Student: The target is the HPt domain-containing protein from Desulfotalea psychrophila.

Target sequence: MWWIGDIYYILKGDTMCEEVSRTCIKKHLLEQFGLEEAQIDALIPRFCTAMIQNQQELDTAIASAVMADIARAAHKIKGALLNLGLQGAGDCALTIEQAAKQESVSFDFSGVSGKLAEILRPLQQ

Starting minibinder: PEPRGSYFERIIKKTVKPYPKNGSEKQIEKIIEIIYKILRRFGHFLNGNELEELAADLAAELLP

Backbone model:
Amino acid sequence: MWWIGDIYYILKGDTMCEEVSRTCIKKHLLEQFGLEEAQIDALIPRFCTAMIQNQQELDTAIASAVMADIARAAHKIKGALLNLGLQGAGDCALTIEQAAKQESVSFDFSGVSGKLAEILRPLQQ
Amino acid sequence: PEPRGSYFERIIKKTVKPYPKNGSEKQIEKIIEIIYKILRRFGHFLNGNELEELAADLAAELLP
Repeated sequence: MWWIGDIYYILKGDTMCEEVSRTCIKKHLLEQFGLEEAQIDALIPRFCTAMIQNQQELDTAIASAVMADIARAAHKIKGALLNLGLQGAGDCALTIEQAAKQESVSFDFSGVSGKLAEILRPLQQ
Repeated sequence: PEPRGSYFERIIKKTVKPYPKNGSEKQIEKIIEIIYKILRRFGHFLNGNELEELAADLAAELLP
């Protein structure tokens, strides 16, 4: 995987929507924590719920147009996504965070956040 | 970072360690270590309230 860094990143990006699933999160968490499969299964809804709450906070911050609030909310969901193994979605959140920190008035916060929401849709029920 | 490590330990002491010990002490300690690792991994993007709720949820799901 590390030896094909560009291909690895492309494959993660290409499979981001398809691998943005509770199954992919489960595989990642099993590798990270010494828990049984059934224990991970029980936790996945809670992690998905927390991420949906972070997404709602990001949308609220974007509606407020307060750049500091947008940056904080984007930073928060970025961390959640990366810890769930969702690299491409996390990189999307990073672009939102960076644009807010730069106070970019030309960045389409709502549009990019909408793309993030589309990517994350398979995790909702 | 490093100061947040002791913060997570404090949350665990408040939320998890008073939990009745229905399993073996060794089993419970292993579960507490797992909860600590999860909190440390996810805690940097949660509020204190969200983090305490996560700790309680983990205790309810993982402790016997």

Tutor: Every structure and every change in binding here is a computed prediction, not a measurement.

Student: Would the binder mutation I34→M be expected to raise or lower binding?

Tutor: Neither; it likely leaves binding unchanged, so the starting design stays. Methionine is a more flexible hydrophobic residue at this spot in helix 2, but neither version has a reliable placement on the target.

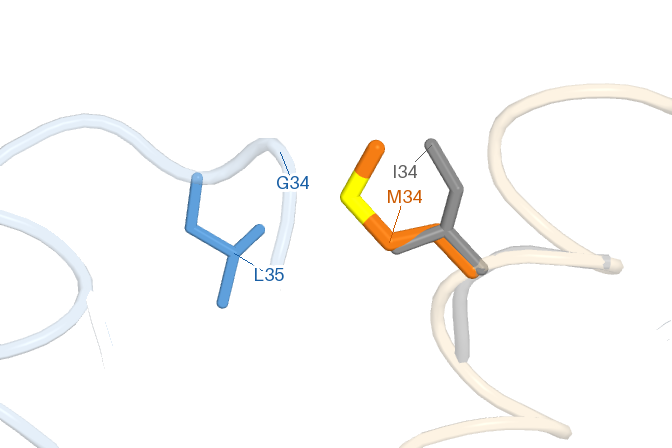
I34→M near target G34 and L35, with the old binder laid onto the new pose, the old side chain gray, the new one orange and target residues blue. The close-ups each come from a single predicted structure, whose polar contacts are dashed; the text goes by what most predictions agree on, which may be fewer bonds.

Student: Would P1→S/K37→R/F45→Y disrupt binding?

Tutor: No, predicted binding looks undisturbed, and the variant is set aside. It keeps a positive charge in helix 2 and adds hydroxyls at two loop positions, but how the binder docks remains uncertain.

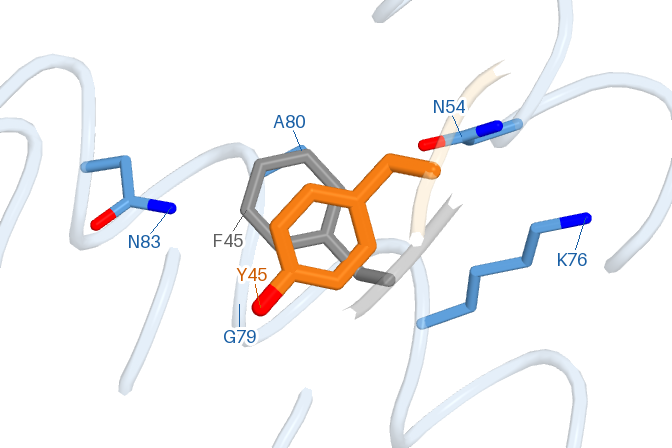
F45→Y with target N54, K76, G79, A80 and N83.

Student: Is binding impaired by R41→Y/F45→Y/D57→E?

Tutor: No, it's predicted to be preserved, with no gain to carry forward. Besides the loop tyrosine, helix 2 trades a charge for a ring and helix 3 gets a longer acid. There are still no trustworthy contacts to compare.

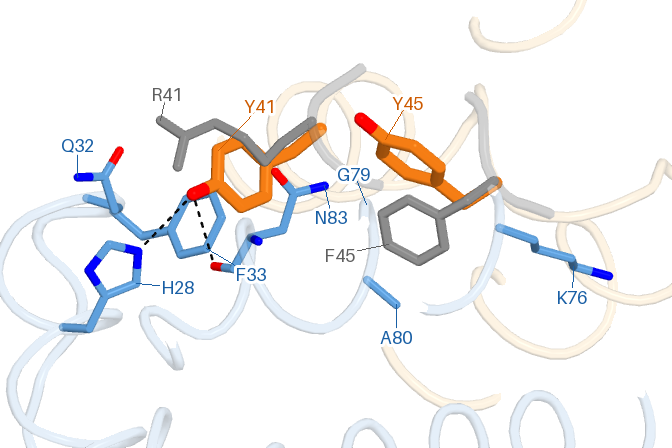
R41→Y/F45→Y with target residues including Q32, F33, K76 and N83.

Student: Up, down or flat: how does I34→L affect binding?

Tutor: Flat, by prediction, so I34 stays. Leucine only moves the side chain's branch point, and the binder's placement is still unresolved.

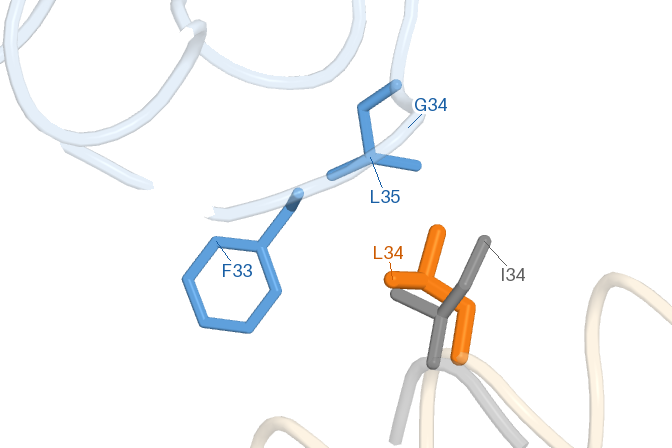
I34→L with target F33, G34 and L35.

Student: What happens to predicted affinity with K37→P/R41→E/F45→Y?

Tutor: Predicted affinity falls, and the start remains the best design so far. Proline may distort helix 2, and glutamate reverses a charge there, but no dependable contacts explain the result or single out a mutation.

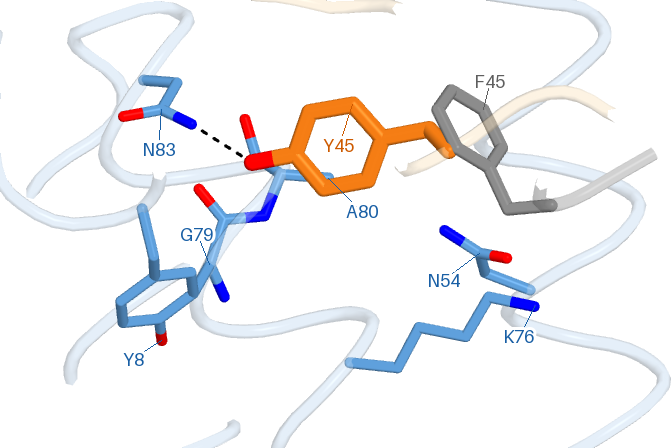
F45→Y with target residues including N54, K76, A80 and N83.

Student: Would L54→I be expected to raise or lower binding?

Tutor: Raise it, most likely, and this becomes the best design so far. The binder goes from an uncertain placement to a well-defined one, with I54 in helix 3 resting against target R46 and F47. Isoleucine branches closer to the backbone than leucine, which may fit that surface better.

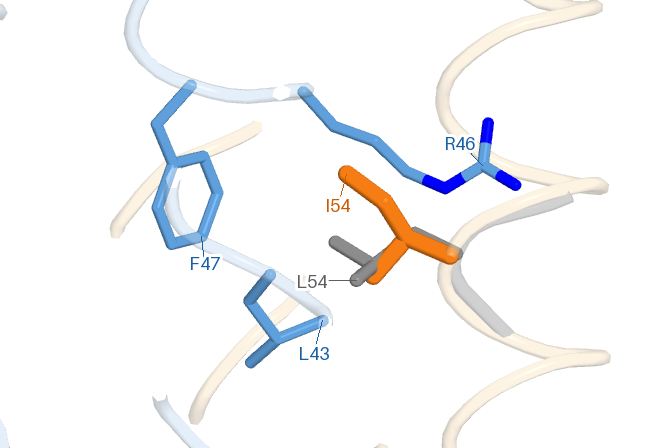
L54→I with target L43, R46 and F47, the old binder laid onto the new pose.

Student: Would F42→M disrupt binding?

Tutor: No, modelled binding is about the same, and F42 stays. From helix 2, its ring touches target L29, F33, F47, N83 and L84, a mostly hydrophobic patch. Methionine loses the leucines but still reaches target F33, F47 and N83, which is apparently enough.

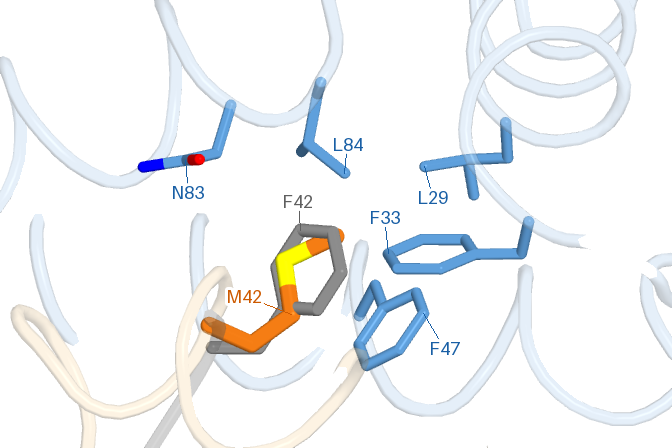
F42→M with target L29, F33, F47, N83 and L84.

Student: Is binding impaired by F45→Y alone?

Tutor: Not at all; predicted binding is greatly enhanced, and the mutation is kept. This loop residue retains its backbone hydrogen bond to target N54 and its packing against target K76 and A80, while exchanging target A50 for G79. Next to it, binder L46 now meets target F47, and binder N47 gains hydrogen bonds to target E57 and K76.

The added hydroxyl has no evident bonding partner, so the benefit may come from the whole loop seating better. Earlier variants containing Y45 show no gain, perhaps because they lack I54 or carry other mutations.

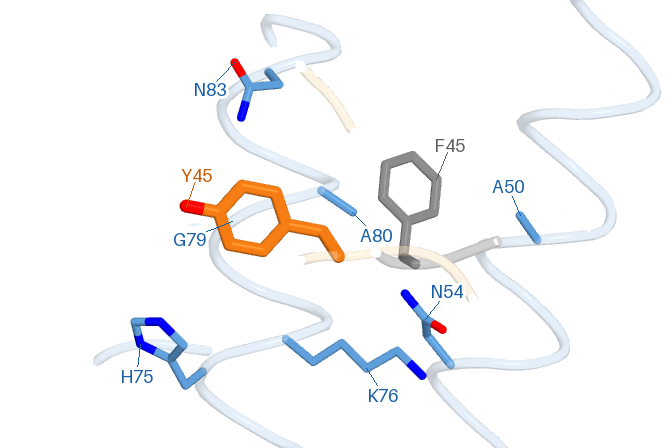
F45→Y with target residues including A50, N54, K76, G79 and A80.

Student: Up, down or flat for K30→E/R40→K/D57→T?

Tutor: Up, in the prediction, and all three are carried forward. In helix 3, D57 lies against target R46 and forms a salt bridge with it. T57 hydrogen-bonds to that arginine instead and adds packing against target A42 and L43, plausibly through its methyl group. Binder positions 30 and 40, in helix 2, make no lasting target contact before or after. Still, they could affect the fold or overall charge, so threonine cannot take the credit alone.

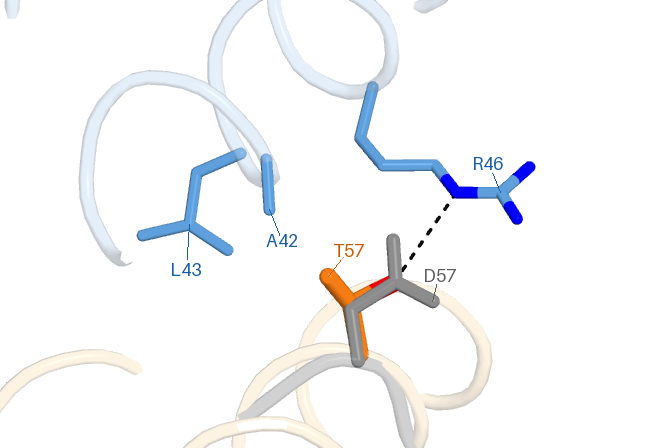
D57→T with target A42, L43 and R46, the old binder laid onto the new pose.

Student: Describe the change in predicted affinity from R41→Q.

Tutor: Predicted affinity falls, so R41 stays. This helix 2 arginine hydrogen-bonds to target Q32 and lies against target F33 and N83. Glutamine keeps all of that and adds a hydrogen bond to target N83, so the contacts don't explain the drop. Arginine's charge or length may matter.

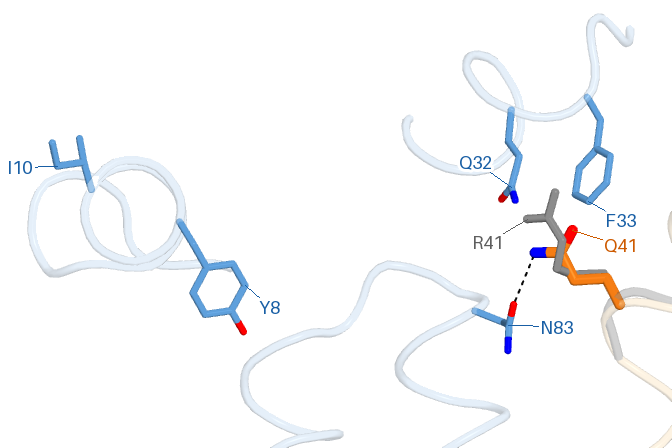
R41→Q with target residues including Q32, F33 and N83.

Student: Against the best design so far, would I11→L/I34→M/N47→S raise or lower binding?

Tutor: Neither; binding is expected to stay level, and none is adopted. Position 11, in helix 1, has no steady contact either way. Where I34 touches target L35, methionine also reaches target F33 and G34. The short loop serine loses the hydrogen bonds to target E57 and K76 and only grazes target Q53, while binder T57 loses its bond to target R46. Gains and losses may cancel.

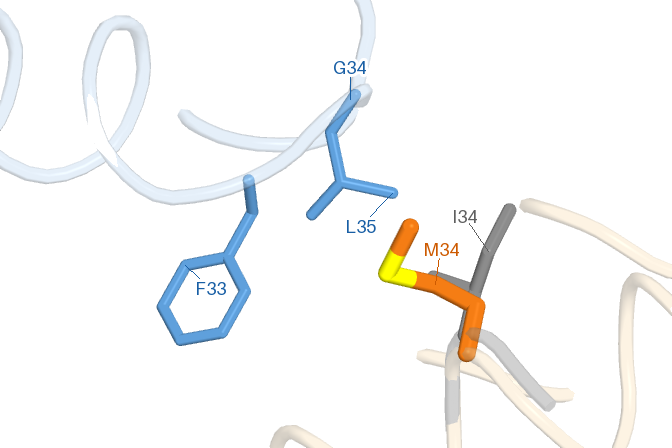
I34→M with target F33, G34 and L35.

Student: Would F42→L disrupt binding?

Tutor: Yes, predicted binding is severely disrupted, and F42 stays. Leucine holds on to target F47 and N83 but loses F33 and L84. Binder L46 also comes away from target F47, binder N47 loses its bond to target K76, and binder R41 switches from packing against target N83 to hydrogen-bonding with it. Since methionine is tolerated, the likely requirement is enough reach to span target F33 and F47, which the shorter, branched leucine seems to lack.

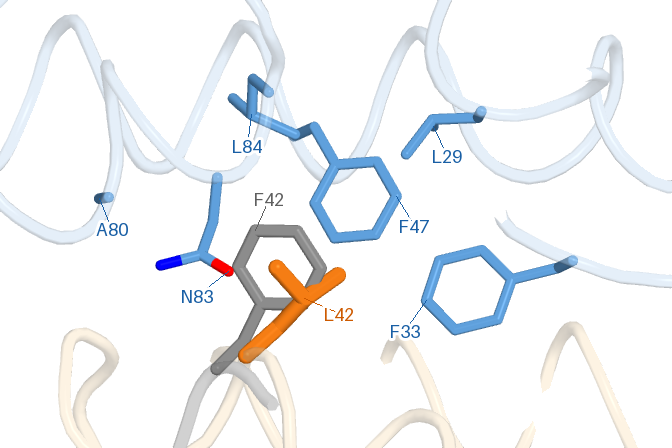
F42→L with target residues including F33, F47, N83 and L84.

Student: Is binding impaired by E50→S?

Tutor: No, computed binding is preserved, though E50 remains in the design. This helix 3 glutamate rests on target A50, whereas serine hydrogen-bonds to target Q53, and binder L58 picks up contact with target L35. The negative charge appears dispensable here.

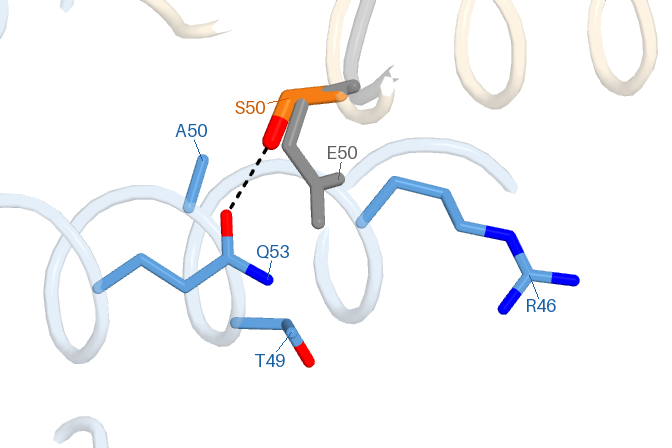
E50→S with target R46, T49, A50 and Q53.

Student: Does Y45→Q/L58→F/L62→F send binding up, send it down or leave it flat?

Tutor: Far down, by prediction, and the variant is dropped. Beforehand, Y45 lies over target K76, G79 and A80, while in helix 3, L58 meets target L43 and L62 meets target L35 and Q39. Afterwards, the binder has no reliable docking position. Losing the loop's ring or crowding the helix face with larger side chains could each be responsible.

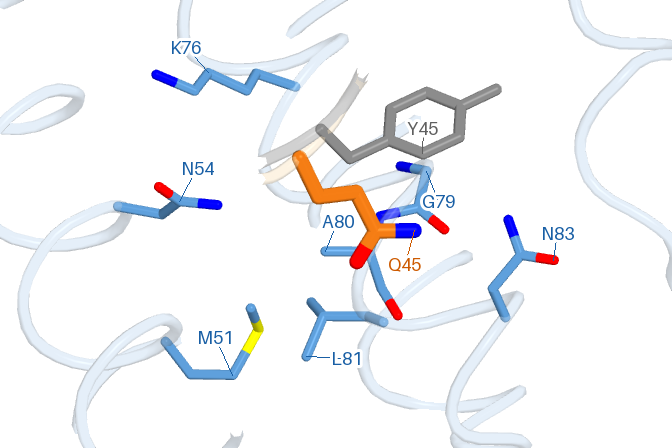
Y45→Q with target residues including N54, K76, G79 and A80, the variant laid onto the earlier design's pose.

Student: How does predicted affinity respond to F42→H?

Tutor: Predicted affinity falls steeply, so phenylalanine is retained. Its packing against target F33, F47, N83 and L84 gives way to an uncertain placement of the whole binder. Histidine is aromatic too, but probably too small and polar for this greasy patch.

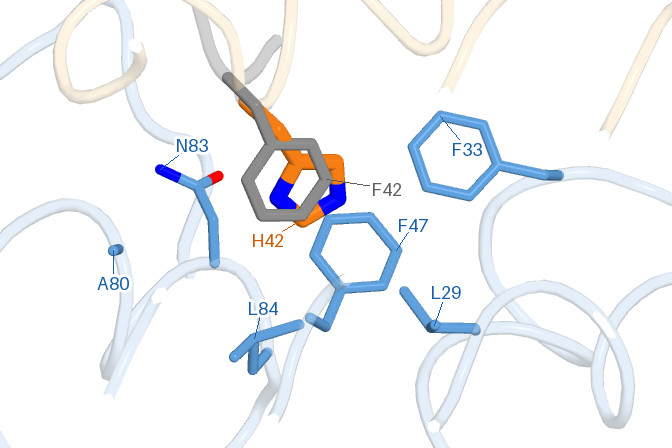
F42→H with target residues including F33, F47, N83 and L84, the variant laid onto the earlier design's pose.

Student: Would H44→W/N47→K/T57→M be expected to raise or lower binding?

Tutor: Lower it, most likely by a lot, and none is kept. In the binder's loop, H44 only brushes target K76 and N47 bonds to target E57 and K76, while binder T57 sits against target A42, L43 and R46. The variant cannot be placed with confidence. Tryptophan may crowd the loop, lysine may repel target K76, and methionine lacks threonine's hydroxyl, but these effects cannot be separated.

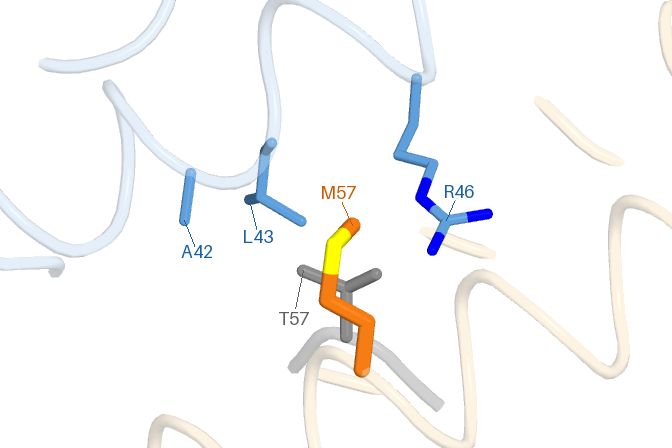
T57→M with target A42, L43 and R46.

Student: Which design is best overall?

Tutor: The one carrying K30→E/R40→K/F45→Y/L54→I/D57→T. It has a confidently modelled interface and is predicted to bind far better than the start.

Final sequence: PEPRGSYFERIIKKTVKPYPKNGSEKQIEEIIEIIYKILKRFGHYLNGNELEEIAATLAAELLP

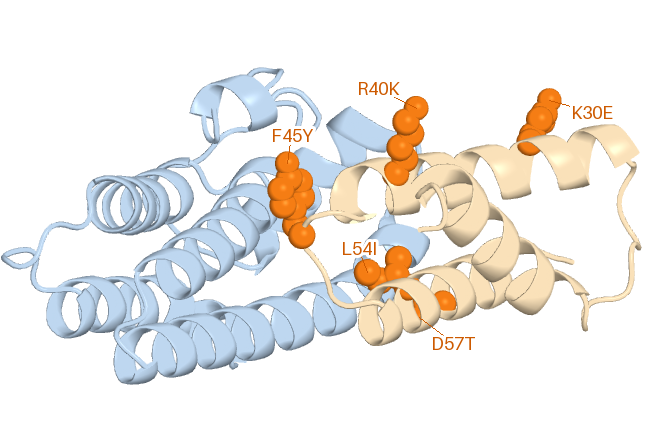
The final complex, with the target pale blue, the binder pale orange and side chains that differ from the start as orange spheres.

Student: What does this target want from a binder?

Tutor: The predictions favor a hydrophobic center around target F33 and F47. Binder position 42 needs a nonpolar side chain that reaches both, as phenylalanine or methionine does. Isoleucine is preferred to leucine at binder position 54, against target F47, and arginine to glutamine at 41, beside target Q32, F33 and N83.

In the loop, with I54 present, they favor tyrosine at 45 over target K76, G79 and A80, accompanied by binder L46 for packing and N47 for hydrogen bonds. Along helix 3, binder E53 and T57 offer polar partners to target R46, while binder L58 and L62 cover target L43 and L35, although none of these is tested alone. Binder positions 34 and 50 appear more forgiving.

The predictions argue against leucine or histidine at binder position 42 and glutamine at 41. More tentatively, since the evidence comes from combined mutations, they also disfavor proline in helix 2, losing the ring at 45, tryptophan at 44, lysine at 47, and bulkier side chains at 57, 58 and 62.